Side chains at the interface of a minibinder and a DUF5678 protein

A tryptophan on one of the target's helices was the landmark of this binding site, its broad indole ring lying among leucines and glutamates. The target was a DUF5678 domain-containing protein from the TACK group of archaea, and its partner was a helical minibinder of 71 residues. All structures and outcomes described here came from computation, and none was measured in an experiment.

The target sequence, which may be one domain of the protein: MNQSNQGKKRLVAIKNFDIETYRLVKTYASLEGRTVASIFEEAVSSWLESRGNYEEIRLWTGLEQAYKENFEVFRENRSIFKNHGEGYVLICDQRIIGIFSDYDEVLRNFRENCRRNALVIKLPYEKEELELGLPW

The starting binder: MSLREAMRKLLRISARVLKEGKVTEEDLEEAEEIVEQAKRDNEDFDPLSAIMNFVAESNPFIEALLKRVRR

A model of the two together, with the target as the first chain:
């Protein structure tokens, strides 16, 4: 049995689920000595993997999540980056890894420091004025 | 072509490469065309930064494409 701690676990609530189907799942969980959650995860994973575009969706979801999580870190620290010359900011797992001038350095540091998709931003970054809220 | 559309198209090639386990010359030519179109249509498009945002799974497509556009 794979005892991975990969990814976050969360409470998931599903309303209006068929009671007889749920009772069968609970019965199988008991007979097989496994959790109800593991059965749902197995069934949903099988459905996901059967989609013709599964890999594309998985990659796109990861890219969007990385942008969402890591851009907040960039925004919170934009004063540090505002006056920097040319370079690439690498941010992953909500941590600034560094600023690099070479793609090979970014790739190497990604491999060494990141477990999931990263955000890479080229400096200088220009959208800052809208966040300053000038009274104009 | 918008930046978002370009990124989605490149991501589709990346998914195909992961599924097939190899990168072909046709894959790279298709990707370069997407990058060139995006550059023409978007003054602020930085292809190297855009490509590097796919660096998540040691995808050989990403590394090969980066080498071709670094010139």
């Amino acid at each position: 049995m794979n005892q991975s701690n990969q990814g976050k676990k969360r409470l998931v609530a599903i309303k209006n689920f068929d009671i007889e189907t749920y009772r069968l799942v609970k019965t199988y969980a008991s007979l097989e000595g496994r959790t109800v959650a593991s059965i749902f995860e197995e069934a949903v994973s099988s459905w996901l993997e059967s989609r013709g575009n599964y890999e594309e969706i998985r990659l796109w979801t990861g890219l969007e999540q990385a942008y969402k999580e890591n851009f907040e870190v960039f925004r919170e620290n934009r004063s540090i980056f505002k006056n920097h010359g040319e370079g690439y900011v690498l941010i992953c797992d909500q941590r600034i890894i560094g600023i690099f001038s070479d793609y090979d350095e970014v790739l190497r540091n990604f491999r060494e420091n990141c477990r999931r998709n990263a955000l890479v931003i080229k400096l200088p970054y220009e959208k800052e004025e809208l966040e300053l809220g000038l009274p104009w | 072509m918008s930046l978002r559309e370009a990124m989605r198209k490149l991501l589709r090639i990346s998914a195909r490469v992961l599924k097939e386990g190899k990168v072909t010359e046709e894959d790279l030519e298709e990707a370069e065309e997407i990058v060139e179109q995006a550059k023409r249509d978007n003054e602020d498009f930085d292809p190297l930064s855009a490509i590097m945002n796919f660096v998540a799974e040691s995808n050989p497509f990403i590394e090969a494409l980066l080498k071709r556009v670094r010139r």

In the starting model, the binder's first helix lay against that tryptophan, Trp60, touching it with Arg4, Arg8 and Leu11. The third helix set Leu48 and Met52 against a hydrophobic surface formed by the target's Tyr103, Val106 and Val120, and hydrogen-bonded to a target strand. Salt bridges joined binder Arg12, Asp46, Glu57 and Arg70 to target Glu56, Lys122, Arg58 and Asp104, respectively. Each mutant was compared with the reference, meaning the best design up to that point, which at first was the starting binder. All substitutions were in the binder.

The L11Y mutant was predicted to bind more weakly than the reference. Leu11, in the first helix, had nestled against the target's Glu56, Leu59 and Trp60, and with tyrosine there the binder could not be placed with confidence. That left no new contacts to interpret, although a long, rigid ring may have been hard to fit where the leucine sat.

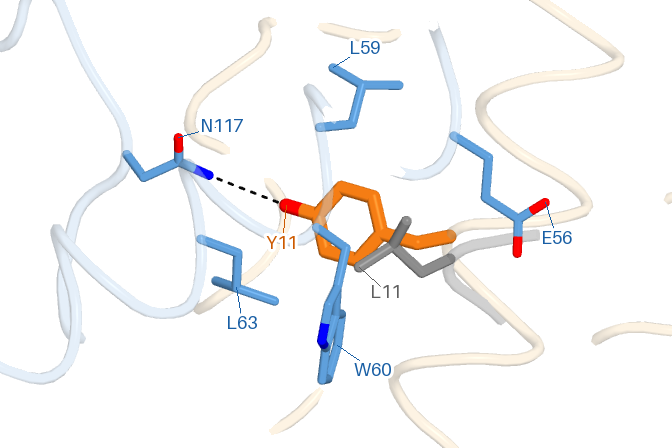
Close-up of L11Y, with the old side chain in gray, the new one in orange, and target residues Glu56, Leu59, Trp60, Leu63 and Asn117 in blue. Dashes in these pictures mark polar contacts in a single prediction; the text counts only contacts that most of the models share.

With L11Y + E57Y, predicted binding was about the same as that of the reference. The binder shifted on the target, and Tyr11 lay against the target's Leu59 and Trp60 while hydrogen-bonding to the backbone of Glu56 and Trp60. In the loop after the third helix, position 57 gave up its salt bridge to target Arg58 and leaned on Arg116 instead. Binder Arg12 also moved to the target's Pro135 and Trp136. Adding E57Y thus offset the cost of L11Y, perhaps by favoring an arrangement with room for the ring, but neither substitution was kept.

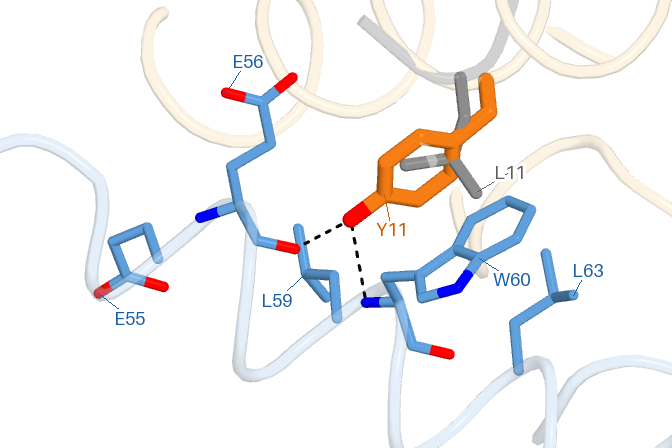
L11Y in the L11Y + E57Y mutant, with target residues Glu55, Glu56, Leu59, Trp60 and Leu63.

R8H left predicted binding essentially unchanged. Arg8, in the first helix, had rested on the target's Trp60, and histidine did likewise. Both side chains end in a flat group that can lie against an indole, which may explain why one could stand in for the other. The reference retained arginine.

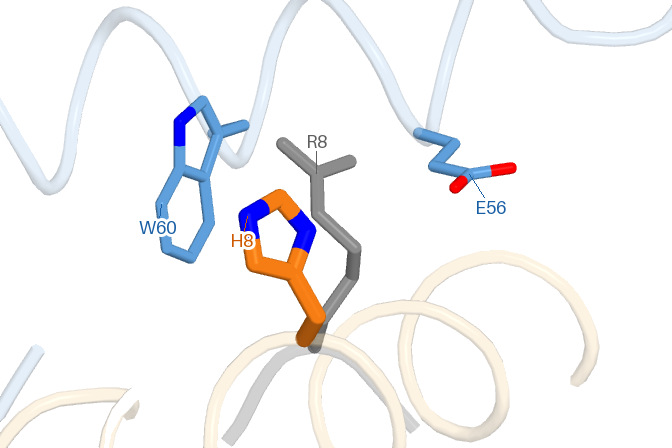
R8H beside the target's Glu56 and Trp60.

S49Q made no appreciable difference to predicted binding. Ser49, in the third helix, had hydrogen-bonded to the backbone of target Val120. The longer glutamine lay along Val120 and Ile121 and reached the backbone of Lys122. One hydrogen bond to this strand apparently served about as well as another, and the substitution was set aside.

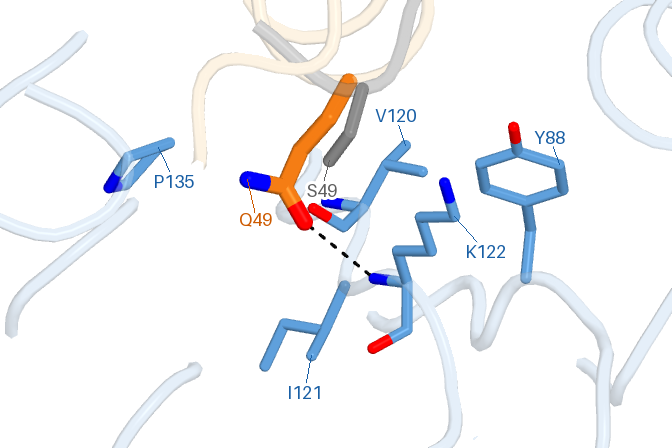
S49Q with target residues Tyr88, Val120, Ile121, Lys122 and Pro135.

The S58N mutant was predicted to bind about as tightly as the reference. Ser58, a loop residue, had only grazed the target's Arg111, and asparagine found no lasting partner. Binder Leu11 gained a contact with target Leu63, to no evident benefit. There was probably little to lose at so marginal a position, and serine stayed.

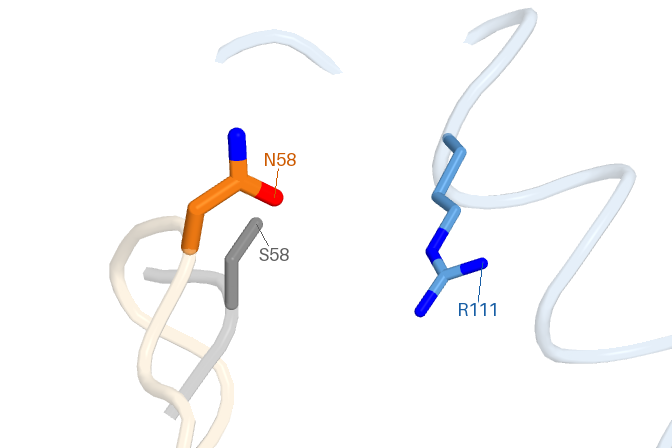
S58N shown with the target's Arg111.

L11D was predicted to bind far more weakly. Where leucine had fitted against the target's Glu56, Leu59 and Trp60, aspartate gave no reliable model of the complex. The likely reason was chemical: a carboxylate there would have to shed water beside nonpolar side chains, while also facing the negative charge of Glu56.

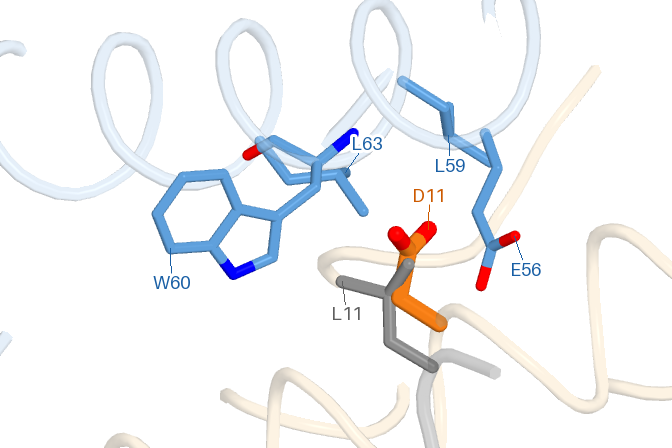
L11D among target residues Glu56, Leu59, Trp60 and Leu63.

For N53E, the prediction was much weaker binding. Asn53, in the third helix, had hydrogen-bonded to the backbone of target Val120, and the mutant had no dependable placement on the target. An amide can both donate and accept hydrogen bonds, whereas a charged carboxylate can only accept them. Losing the donor, or bringing a charge against the strand, could have accounted for the drop.

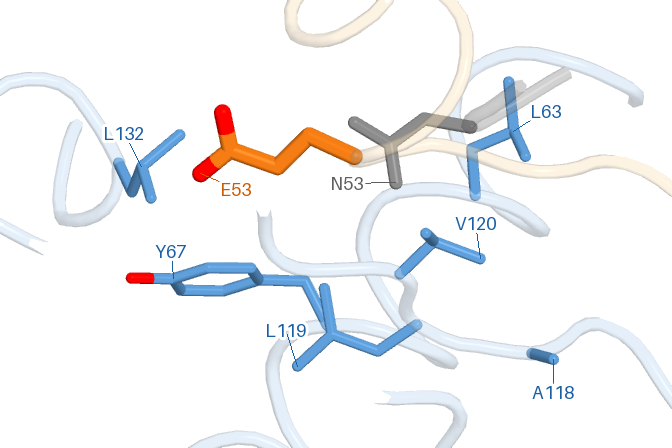
N53E with the target's Leu63, Tyr67, Ala118, Leu119, Val120 and Leu132.

The L11V mutant was predicted to bind more tightly, and it became the reference. Valine touched the same target residues as leucine had, Glu56, Leu59 and Trp60, so the contacts alone did not explain the gain. Valine is nonpolar like leucine but shorter, and it may have let the two helices settle together more comfortably. That reading also fitted the rejection of aspartate, and the tolerance of tyrosine only in a shifted complex.

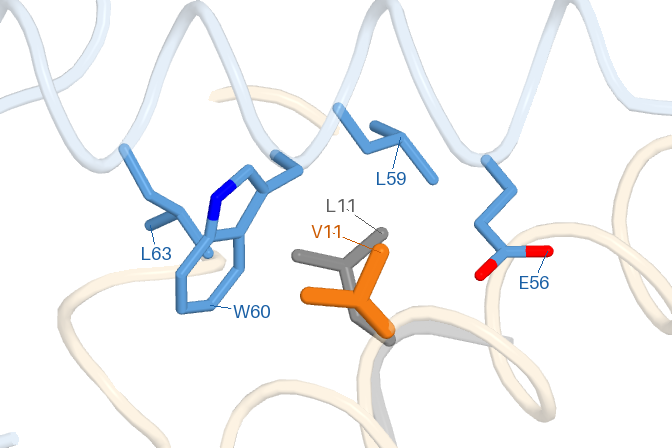
L11V alongside target residues Glu56, Leu59, Trp60 and Leu63.

A50F + N59R, made on the Val11 background, was predicted to bind more tightly still, and both substitutions were carried forward. Neither original residue had kept steady contact with the target. Phe50, in the third helix, made none either, but Arg59, in the fourth, reached the target's Phe110. Elsewhere, binder Arg4 exchanged a salt bridge with target Glu64 for hydrogen bonds to the backbone of Leu132 and Leu134, and binder Met7 left target Trp136. A long arginine lying against an aromatic ring was a plausible source of the gain, but phenylalanine could have acted indirectly through the binder's fold. Neither was tested alone, so the credit belonged to the pair.

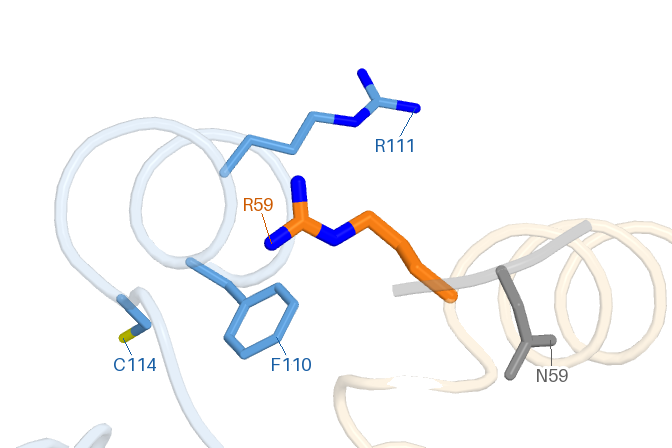
N59R with the target's Phe110, Arg111 and Cys114, the old binder laid onto the new pose.

F54L gave a mutant predicted to bind more tightly, which took over as the reference. This loop position only brushed the target's Leu63 and Asn117, whether it held phenylalanine or leucine. The visible changes came in the first helix, where binder Leu3 and Arg4 settled against target Trp136, and Arg4 left Leu132 and Leu134 to recover its salt bridge with Glu64. The smaller side chain may have altered how the binder's helices sat, since its own contacts offered no explanation.

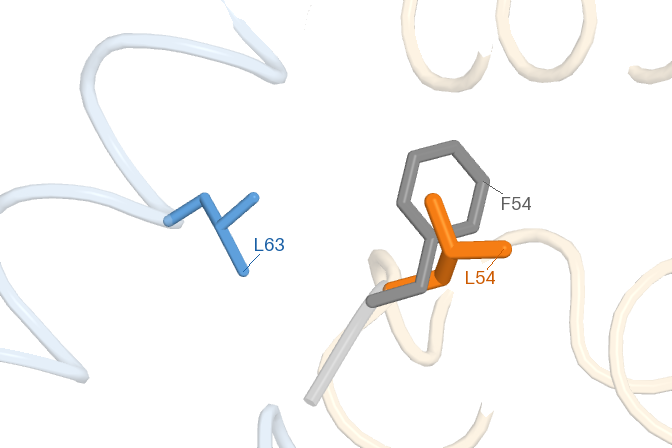
F54L shown with target Leu63.

N53Q + V55P was predicted to bind about as well as the reference and was not adopted. Gln53 preserved both the contact with target Leu119 and the hydrogen bond to the Val120 backbone. In the adjoining loop, Pro55 covered the target's Leu59 and Leu63 as valine had. The salt bridge from binder Asp46 to target Lys122 was lost. Set beside N53E, this suggested that the neutral amide mattered more than side-chain length, because glutamine and glutamate are nearly the same size, although the two mutants differed at other positions too.

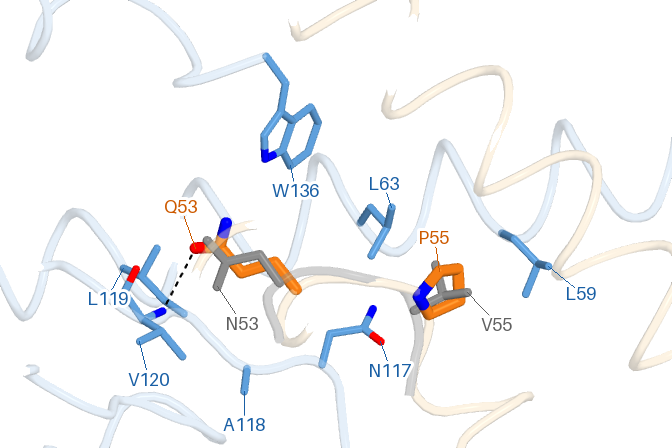
N53Q + V55P with target residues including Leu59, Leu63, Leu119 and Val120.

Predicted binding held steady with S49L. Serine in this reference touched target Val120, and leucine extended that contact to Lys122. Binder Asn53 gained contacts with the target's Tyr67 and Val120, but Asp46 lost its hydrogen bond to target Tyr88 and its packing against Lys122, and binder Arg4 came away from Trp136. The gains and losses seemed to cancel, and Ser49 remained.

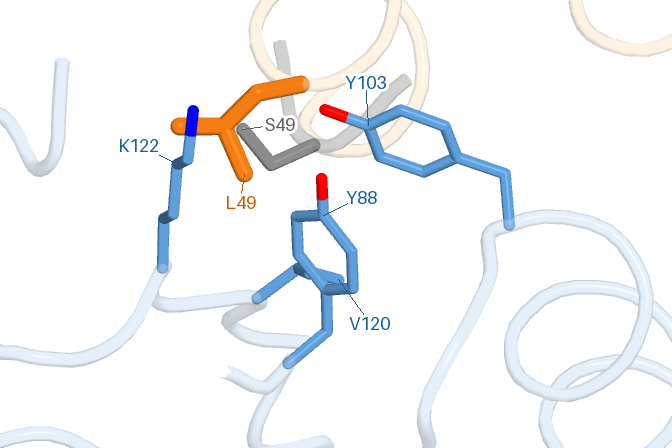
S49L with the target's Tyr88, Tyr103, Val120 and Lys122.

The L3F mutant was predicted to bind far more weakly. Leu3, near the beginning of the first helix, had rested against target Trp136, whereas phenylalanine lay against Glu131. Binder Arg4 lost its salt bridge to Glu64, and binder Asn53 and Ile62 parted from the target's Leu119 and Phe110. New contacts with target Leu107 and Tyr67 did not compensate. The larger ring probably could not occupy the leucine's place, and the disturbance appeared to spread across the interface.

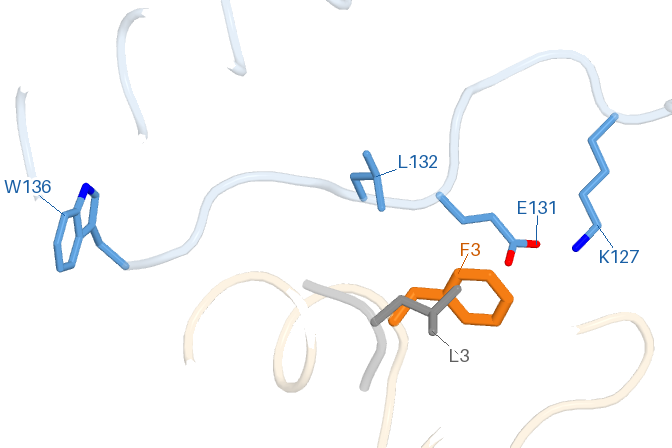
L3F with target residues Lys127, Glu131, Leu132 and Trp136.

With R8I, the binder was predicted to bind more weakly. Isoleucine still touched the target's Trp60, but nearby binder Arg4 lost both Trp60 and its salt bridge with Glu64. Farther off, binder Met52 left target Phe110, while Ala56 moved against Phe110 and Asn117. Since histidine had been tolerated in an earlier background, a full positive charge was probably not essential. A flat, polar group may simply have suited this spot better than a branched aliphatic one.

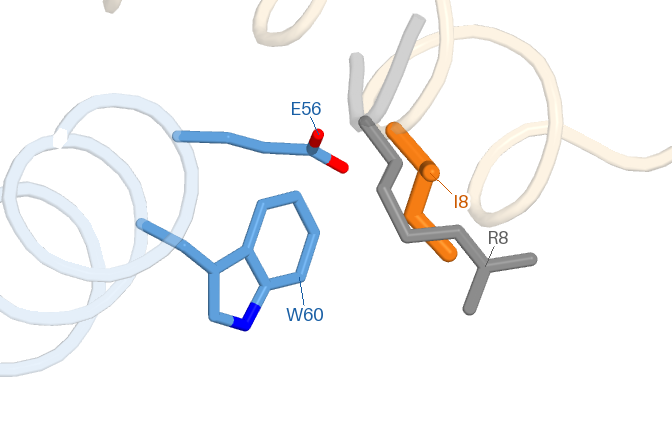
R8I next to target Glu56 and Trp60.

R4K produced no clear change in predicted binding, so arginine stayed. Lysine kept this first-helix position in contact with the target's Trp60 and Trp136 but did not form the salt bridge to Glu64. Binder Met52 gained target Leu107, while binder Ile62 and Glu63 lost packing against Phe110 and Arg111. The long side chain's contact with the tryptophans seemed to count for more than the ion pair. This also cautioned against blaming the L3F and R8I results on that salt bridge alone.

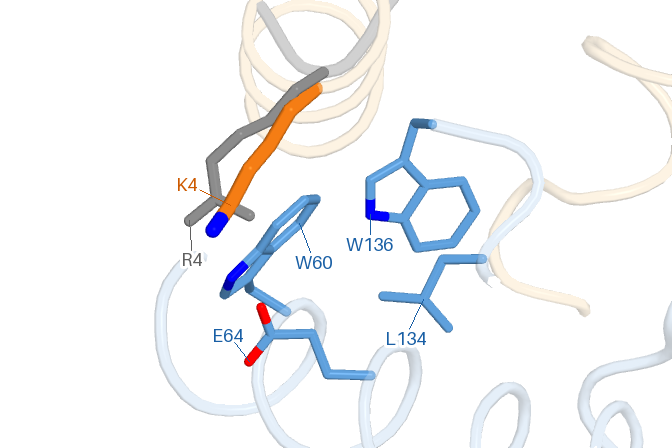
R4K among the target's Trp60, Glu64, Leu134 and Trp136.

L48I was on a par with the reference in predicted binding and was not carried forward. Leu48, in the third helix, had lain against target Tyr103, and isoleucine touched both Tyr103 and Tyr88. Either aliphatic shape apparently suited this aromatic patch, and the added contact brought no evident advantage.

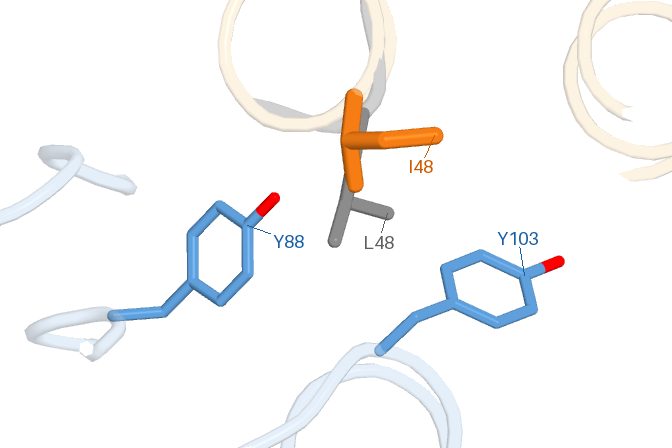
L48I beside target Tyr88 and Tyr103.

D46N + F50W was predicted to bind much more weakly. Asp46, in the loop before the third helix, had sat against the target's Tyr88 and Lys122, hydrogen-bonding to the former and pairing with the charge of the latter. Neutral asparagine scarcely reached either. At position 50, phenylalanine had only skimmed target Trp136, and tryptophan made fuller contact with it. Among other rearrangements, binder Val55 moved from the target's Leu59 and Leu63 to Phe110, and Asn53 lost its contact with target Leu119. The missing charge, the added bulk or both could have been responsible.

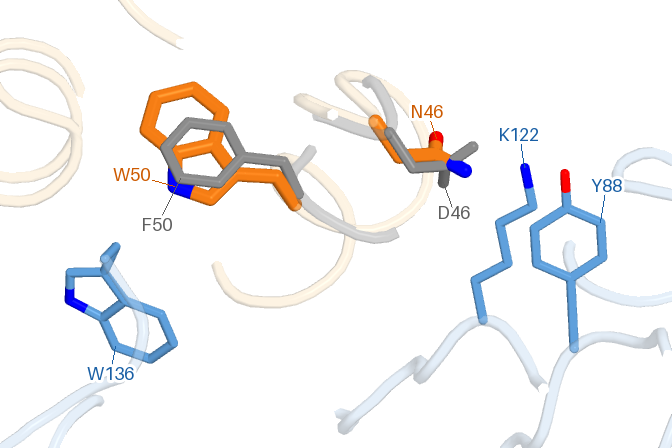
D46N + F50W with target residues Tyr88, Lys122 and Trp136.

The R70K mutant was predicted to bind about as tightly as the reference, which stayed as it was. From the end of the fourth helix, lysine reproduced both the arginine's contact with target Tyr103 and its salt bridge with Asp104. A long side chain with a positive tip appeared to be sufficient.

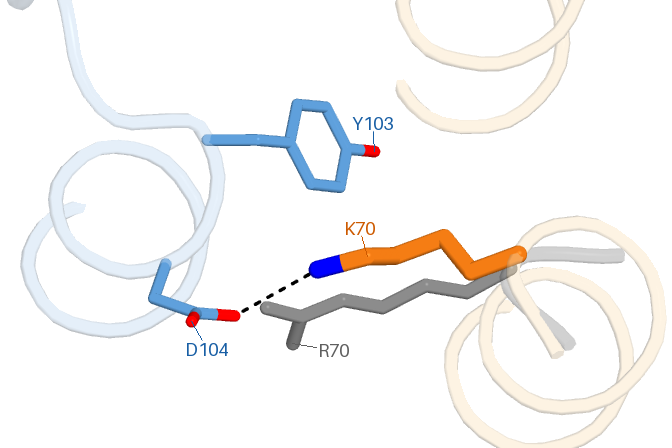
R70K with the target's Tyr103 and Asp104.

The best design overall carried L11V + A50F + F54L + N59R. It was predicted to bind far more tightly than the starting binder, and its interface was modelled with confidence.

Its sequence: MSLREAMRKLVRISARVLKEGKVTEEDLEEAEEIVEQAKRDNEDFDPLSFIMNLVAESRPFIEALLKRVRR

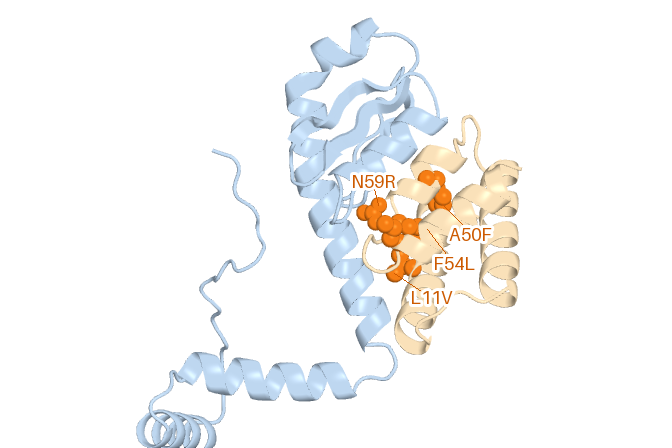
The whole final complex, with the target in pale blue, the binder in pale orange and the side chains that differ from the start as orange spheres.

Taken together, the predictions favored a binder that covered the target's Leu59, Trp60 and Trp136 with well-fitted side chains. That meant a compact nonpolar residue at binder position 11, where valine did best, along with leucine at 3, arginine or lysine at 4, and arginine or histidine at 8. Along the target's strands, they favored a neutral amide at binder position 53 to bond with the Val120 backbone, and probably aspartate at 46 to meet Tyr88 and Lys122. Leucine or isoleucine at 48 suited target Tyr103, and either arginine or lysine at 70 suited Asp104. Leucine was preferred to phenylalanine at 54, and binder Phe50 and Arg59 were favored as a pair, with the arginine joining Met52 and Ile62 around target Phe110. Binder positions 49 and 58 tolerated the substitutions tried.

The predictions argued against a negative charge at binder position 11 or 53, phenylalanine at 3, isoleucine at 8, tyrosine alone at 11, and asparagine at 46 combined with tryptophan at 50. Around this target's tryptophans, they generally favored a close fit over extra bulk.